Biochemist: What is the target, and how does the starting design sit on it?

The target, restriction endonuclease subunit R from Cyanobacteriota: MVLTLDATNLFLKDVHRLLKLQRRLNDSFTSLLSLPPVTESEQNALSEIRQTFESYYEAGKILEGQIQFLFISPLMWLSGFHHPQIKISLEVGIADIDIEDAETKIKGRMDILAATRCREEATVTALWVMLIESKNSSIDASEGLAQLLTYAYTGLTHQDSVWGVTTNGMDYQFVWVQKGEPPTYQLFPKLSLLYPEQSIQLLQVMKAICQQHRDA

The starting design, a 66-residue minibinder: QNSNMPLYLQYAVLFQGYVYAEKYDDKELEKLVEELHKAIEEGKSAKEIRELMQKVLKRIAELKAQ

A model of the two together, with the target as the first chain:
């Protein structure tokens, strides 16, 4: 009998054991990314987003749909994820992950996938630019890490590395998952929308990830 | 300008429109998103921008209801 697991029920220890992902801490985005500047107009937009988040947060729990619409969406627009070469897909099922001698399967659905529109003659698979796992504002962003890593792992079947971010609208935690024996992921420090300098870096990171795959 | 149409909300509506136009392969929504984007870039009036944002959100709601 095949045991089927849902990625939403996995703990980080399950991801490390079942997928053999090894964690690496990385405290420097510039080790992997060329961070572009943020314009004055973009800083003004970030200030508006921050003030709006504070207002909603002060009033109570912010629902996941509100996080996606009011906070993730404008950040993705400012970062350039509306570029014609990028396709945004919502609620995308992953390919089953078969564990060990195929006695365990892992299933799940990605919240948001940004991928390139691959036009290569020999390749029909889109390149994954970034995955986003979102939570409501009352849940720590790290609670999405197991899901995010599981989903990013499935991208390693067709590309060497995958960027992902887990967020509750306030904190944004990035990972860079890399193919290997064993596969690894680099865990970056959380960036908070509430702190002006961190929010600028958040936008820089998102812009850099967007630009990295578009140019390739 | 002071009609509660802040810039971040304009970006939110634009991105949602972009995503759902692609999801449903909807040419009407695609055109509305392009019109809204152009209006924002050209600095059209708050009234014009609000009307276009409402059209985008209405079309998204119609598509989700199908």
């Amino acid at each position: 009998m095949v045991l089927t697991l849902d990625a939403t029920n996995l703990f980080l220890k399950d991801v490390h054991r079942l997928l053999k992902l090894q964690r690496r801490l990385n405290d420097s985005f510039t080790s992997l990314l060329s961070l572009p500047p943020v314009t004055e107009s973009e800083q003004n937009a970030l200030s508006e987003i921050r003030q709006t988040f504070e207002s909603y947060y002060e009033a109570g729990k912010i629902l996941e749909g509100q996080i996606q619409f009011l906070f993730i969406s404008p950040l993705m627009w400012l970062s350039g994820f509306h570029h014609p070469q990028i396709k945004i897909s919502l609620e995308v099922g992953i390919a089953d992950i078969d564990i060990e001698d195929a006695e365990t399967k892992i299933k799940g659905r990605m919240d948001i996938l940004a991928a390139t529109r691959c036009r290569e003659e020999a390749t029909v698979t889109a390149l994954w630019v970034m995955l986003i796992e979102s939570k409501n504002s009352s849940i720590d962003a790290s609670e999405g890490l197991a899901q995010l890593l599981t989903y990013a792992y499935t991208g390693l079947t067709h590309q060497d590395s995958v960027w992902g971010v887990t967020t509750n609208g306030m904190d944004y935690q990035f990972v860079w998952v890399q193919k290997g024996e064993p596969p690894t992921y680099q865990l970056f420090p959380k960036l908070s929308l509430l702190y002006p300098e961190q929010s600028i870096q958040l936008l820089q990171v998102m812009k850099a990830i967007c630009q990295q795959h578009r140019d390739a | 300008q002071n009609s509660n149409m802040p810039l971040y909300l304009q970006y939110a509506v634009l991105f949602q429109g972009y995503v759902y136009a692609e999801k449903y392969d909807d040419k009407e929504l695609e055109k509305l998103v392009e019109e809204l984007h152009k209006a924002i870039e050209e600095g059209k009036s708050a009234k014009e921008i609000r009307e276009l944002m409402q059209k985008v959100l209405k079309r998204i709601a119609e598509l989700k209801a199908q």

Structural biologist: Every structure and binding effect here is computed, not measured. The binder lays its first helix across the target's helical residues Glu48, Ile49, Thr52, Phe69, Ser73, Pro74 and Trp77, reaching the strand residues Ile88 and Leu90. His37, on the binder's second helix, also meets the target's Trp77.

Biochemist: The first step changes glutamate 22 to serine. That glutamate rests against the target's Lys87 and forms a salt bridge with its Arg117. What happens?

Structural biologist: The change is predicted to diminish binding. Serine only grazes those residues, probably lacking both the reach and the charge to engage them.

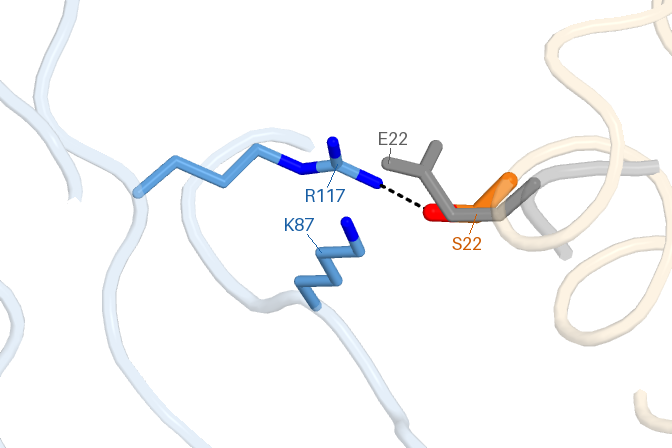
Glutamate 22 to serine beside the target's Lys87 and Arg117, with the old side chain gray, the new one orange and target residues blue. Each close-up shows one of several predicted models, with close polar atoms joined by dashes; the description keeps to bonds found in a majority of the models.

Biochemist: And leucine 14 to isoleucine, where the helix leans on the target's Trp77?

Structural biologist: That is predicted to be deleterious. Isoleucine keeps the contact and the binder's Gln16 gains packing on the target's Ser73, but the binder loses its backbone hydrogen bonds to Glu48, and its Tyr11 leaves the target's Pro74. Branching near the backbone may shift the helix.

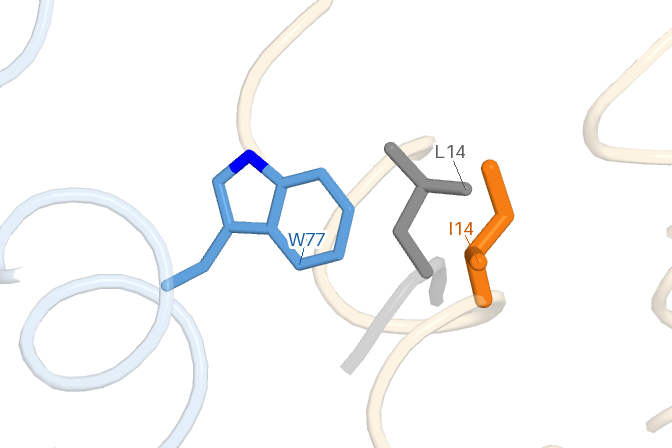
Leucine 14 to isoleucine, with the target's Trp77.

Biochemist: Proline 6, in the loop before that helix, just brushes the target's Glu48. What about proline 6 to isoleucine?

Structural biologist: It is predicted to diminish binding sharply. No reliable bound arrangement emerges, and so faint an original contact cannot explain that.

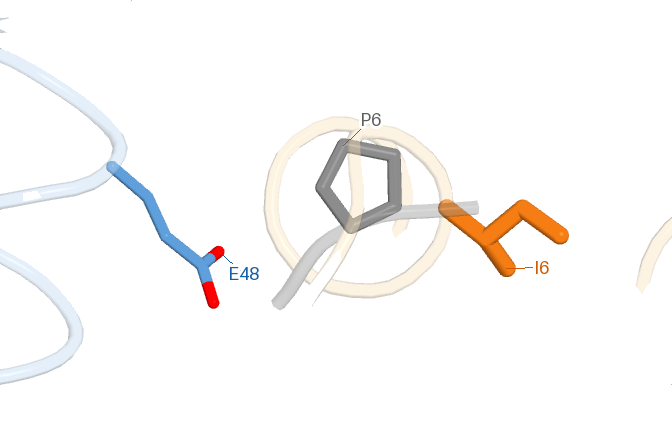
Proline 6 to isoleucine, with the target's Glu48.

Biochemist: And proline 6 to valine, at that same spot by the target's Glu48?

Structural biologist: This too is predicted to be strongly deleterious. The binder sits differently, with valine skimming the target's Asp101. Both results suggest that proline's rigid ring helps shape the start of the helix.

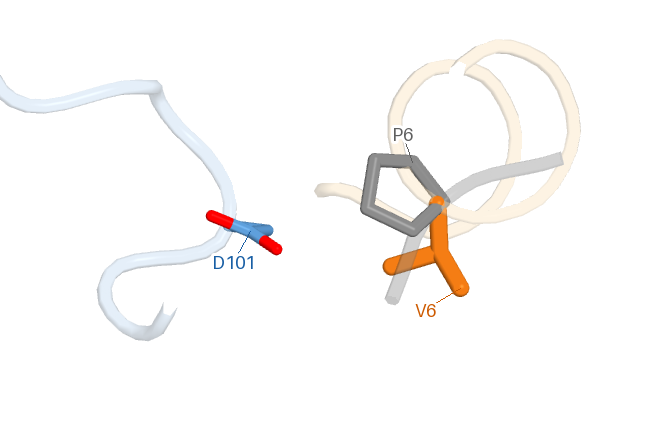
Proline 6 to valine near the target's Asp101, with the old binder overlaid on the new pose.

Biochemist: Tyrosine 11 nestles against the target's Ala45, Pro74, Trp77 and Leu78. How does tyrosine 11 to valine fare?

Structural biologist: It is predicted to diminish binding greatly, leaving no dependable pose. Valine is probably too small to cover that hydrophobic patch.

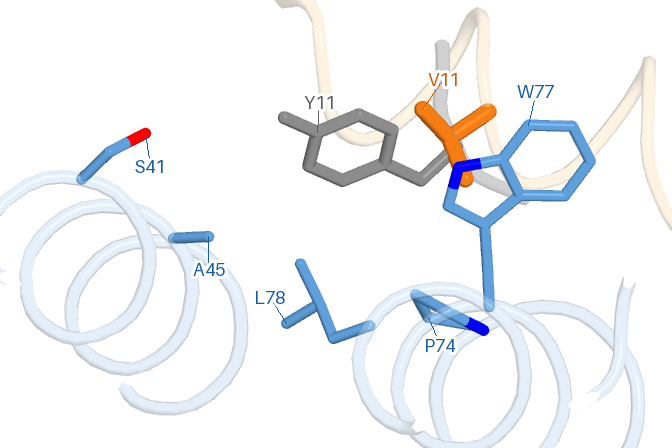
Tyrosine 11 to valine, with the target's Ala45, Pro74, Trp77 and Leu78.

Biochemist: Next is phenylalanine 15 to tyrosine. The ring lies among the target's Ser73, Met76, Trp77, Phe81 and Ile88.

Structural biologist: The added hydroxyl is predicted to be severely deleterious, and the binder cannot be placed with confidence. This largely nonpolar pocket may offer it neither room nor a hydrogen-bond partner.

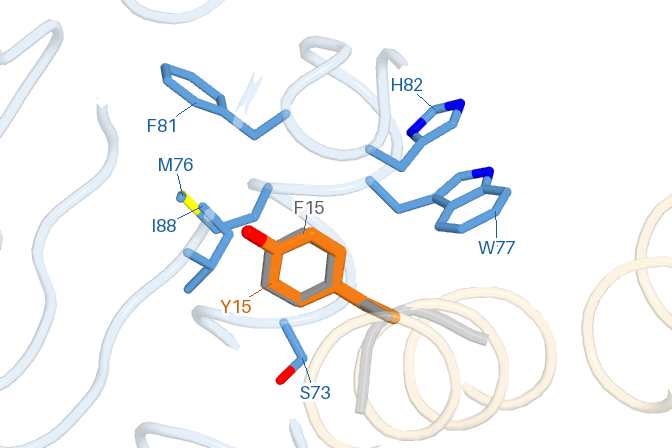
Phenylalanine 15 to tyrosine, with the target's Met76, Trp77, Phe81 and Ile88.

Biochemist: Glutamine 16 touches the target's Phe69 and hydrogen-bonds to its Ser73. What of glutamine 16 to phenylalanine?

Structural biologist: That is predicted to boost binding, so this design becomes the parent. The ring packs against the target's Gln68, Phe69 and Ser73, apparently outweighing the lost hydrogen bond. The binder's Tyr18 also moves onto the target's Trp77, giving up His82 and hydrogen bonds to the target's backbone.

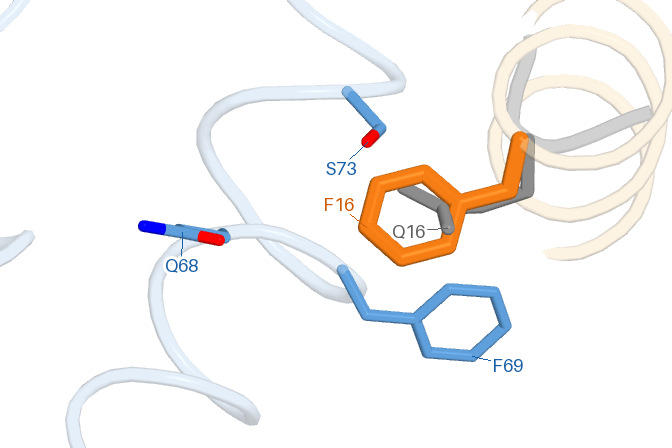
Glutamine 16 to phenylalanine, with the target's Gln68, Phe69 and Ser73.

Biochemist: On that parent, what does phenylalanine 15 to glutamine do in the pocket running from the target's Ser73 to Ile88?

Structural biologist: It is predicted to diminish binding. Glutamine retains the target's Ser73, Met76 and Trp77, even hydrogen-bonding to the Trp77 backbone, but loses Phe81 and Ile88. As with tyrosine, a polar group seems ill suited here.

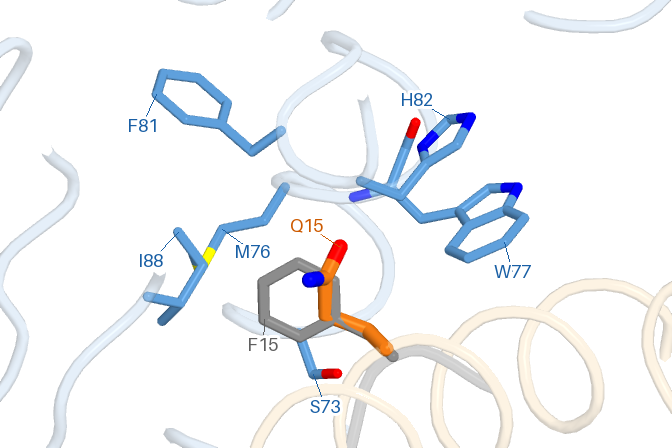
Phenylalanine 15 to glutamine, with the target's Ser73, Met76, Trp77, Phe81 and Ile88.

Biochemist: Then tyrosine 8 to methionine. In the parent, tyrosine contacts the target's Ile49, Thr52 and Pro74, hydrogen-bonding to Thr52 and, through its backbone, to Glu48.

Structural biologist: Methionine is predicted to be beneficial, and it joins Phe16 in the new parent. It gives up the Thr52 hydrogen bond, keeps the rest, and adds packing on the target's Glu48 and Leu70. A flexible, nonpolar chain probably follows this surface better than a flat ring.

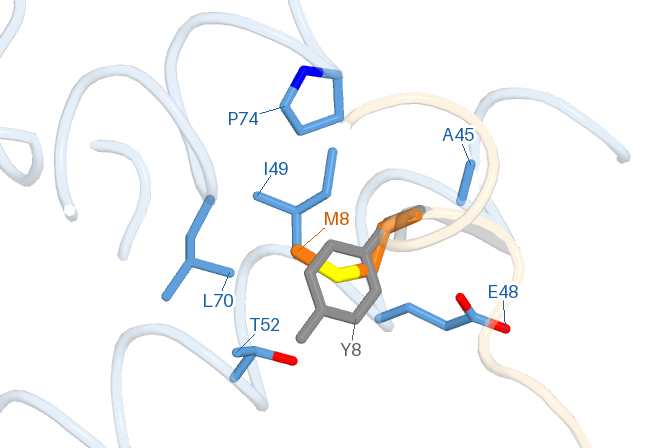
Tyrosine 8 to methionine, with the target's Glu48, Ile49, Thr52, Leu70 and Pro74.

Biochemist: What about phenylalanine 16 to tyrosine, against the target's Gln68, Phe69 and Ser73?

Structural biologist: That step is predicted to diminish binding substantially. The ring loses Gln68, and the binder's Val13 and third-helix Leu57 both leave the target's Phe69. Accommodating the hydroxyl may disturb the whole cluster.

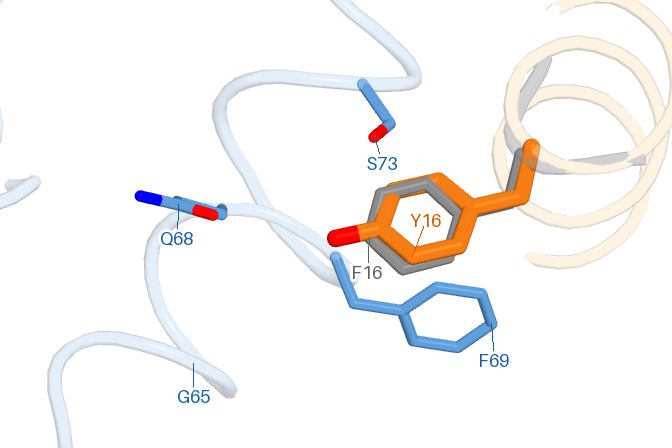
Phenylalanine 16 to tyrosine, with the target's Gln68, Phe69 and Ser73.

Biochemist: Serine 3, in the binder's opening loop, has no lasting contact with the target. And serine 3 to asparagine?

Structural biologist: It is predicted to be neutral. Asparagine finds no stable partner either, which likely explains the indifference.

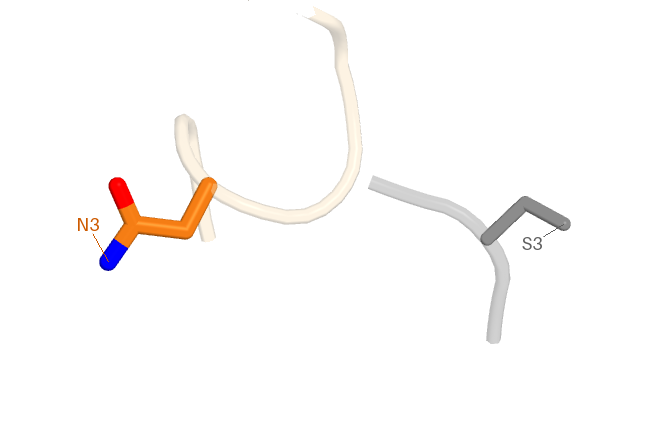
Serine 3 to asparagine, with the old binder overlaid on the new pose and no target residue near enough to draw.

Biochemist: Its neighbor also lacks a regular contact. What does asparagine 4 to tyrosine do?

Structural biologist: Binding is predicted to stay about the same, so the parent stands. Tyrosine hydrogen-bonds to the target's Glu48, but such a bond from a loop may gain little over one to water.

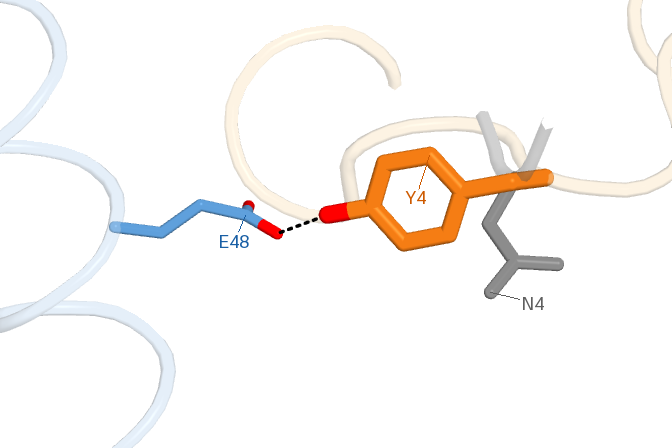
Asparagine 4 to tyrosine, with the target's Glu48.

Biochemist: Now methionine 8 to arginine, where methionine lies against the target's Glu48, Ile49, Thr52, Leu70 and Pro74.

Structural biologist: Arginine is predicted to be highly deleterious. It hydrogen-bonds to Thr52 but loses the packing on Glu48, Leu70 and Pro74. Elsewhere, the binder's Val13 leaves the target's Phe69, while its Tyr18 swings from Trp77 back toward His82. A charge probably fits poorly in this mostly hydrophobic recess.

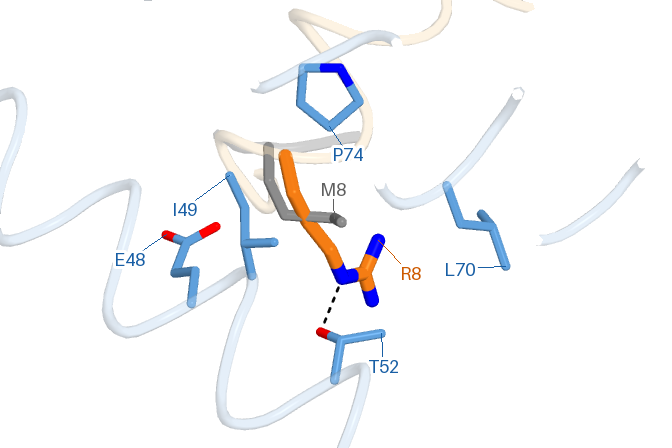
Methionine 8 to arginine, with the target's Glu48, Ile49, Thr52, Leu70 and Pro74.

Biochemist: And phenylalanine 16 to valine, replacing the ring on the target's Gln68, Phe69 and Ser73?

Structural biologist: The change is predicted to diminish binding. Valine reaches only Phe69, from which the binder's Val13 and Leu57 withdraw. Its Tyr11 and Tyr18 pick up the target's Ala45 and His82, respectively, but that seemingly cannot offset the missing ring.

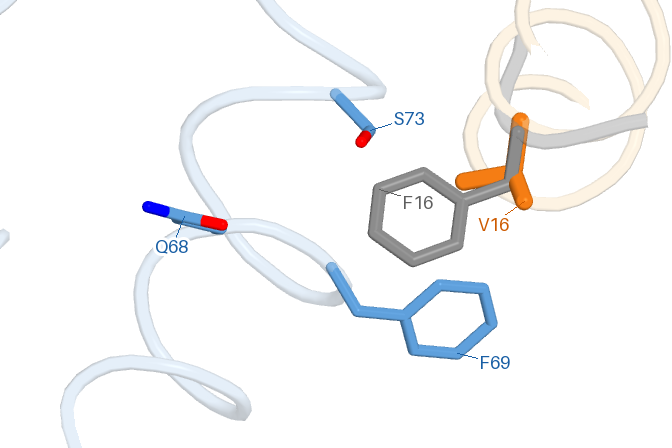
Phenylalanine 16 to valine, with the target's Gln68, Phe69 and Ser73.

Biochemist: Leucine 9 also rests on the target's Phe69. How does leucine 9 to serine come out?

Structural biologist: It is predicted to be deleterious. Serine makes no persistent contact, and the binder's Val13 loses Phe69 too. That ring seems to need hydrophobic cover.

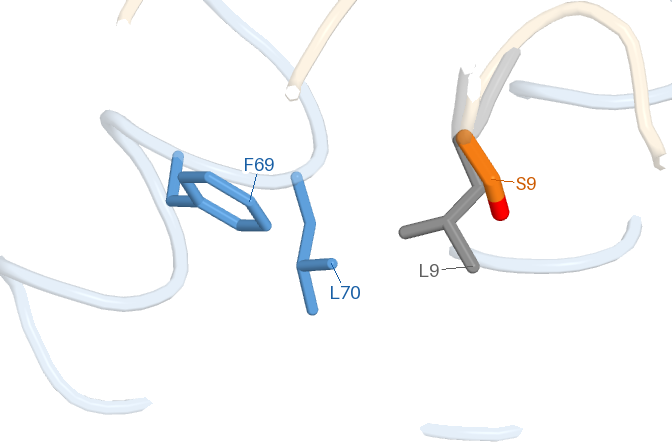
Leucine 9 to serine, with the target's Phe69 and Leu70.

Biochemist: What of methionine 8 to phenylalanine, in the recess by the target's Ile49, Thr52, Leu70 and Pro74?

Structural biologist: That is predicted to diminish binding drastically. The ring stays on Ile49 and Thr52 but misses Leu70 and Pro74. The binder's Val13 and Leu57 lose the target's Phe69, and its Phe16 loses Gln68. Being nonpolar is apparently not enough: the stiff ring may fit badly, without tyrosine's hydrogen bond to compensate.

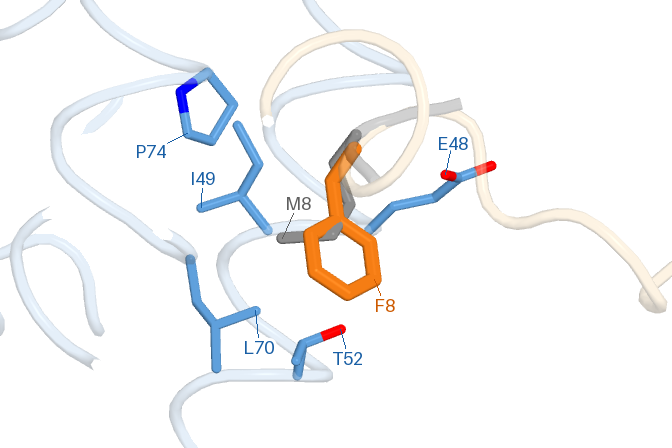
Methionine 8 to phenylalanine, with the target's Ile49, Thr52, Leu70 and Pro74.

Biochemist: Which design is best overall?

Structural biologist: The one carrying glutamine 16 to phenylalanine and tyrosine 8 to methionine. It is predicted to bind far better than the start, with a confidently modelled interface.

Its sequence: QNSNMPLMLQYAVLFFGYVYAEKYDDKELEKLVEELHKAIEEGKSAKEIRELMQKVLKRIAELKAQ

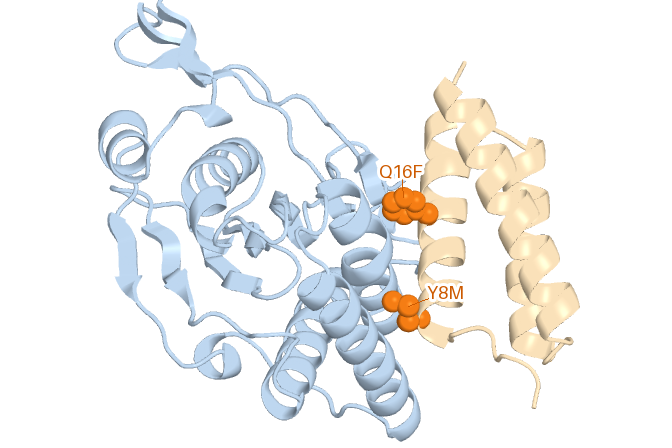
The final complex, with the target pale blue, the binder pale orange and the changed side chains as orange spheres.

Biochemist: So what does this target want from a binder?

Structural biologist: The predictions favor a helix with closely fitted hydrophobic side chains. They favor flexible methionine at binder position 8, reaching the target's Leu70 and Pro74, and a large ring at 11, against Pro74, Trp77 and Leu78. Phenylalanine is preferred at 15, in the pocket by the target's Met76 and Phe81, and at 16, where it joins the binder's Leu9 and Val13 around the target's Phe69. The binder's Pro6, Leu14 and salt-bridging Glu22 look worth keeping, while positions 3 and 4 seem tolerant. The predictions disfavor tyrosine at 15 or 16, glutamine at 15, arginine or phenylalanine at 8, isoleucine at 14, and small side chains at 9, 11, 16 or 22.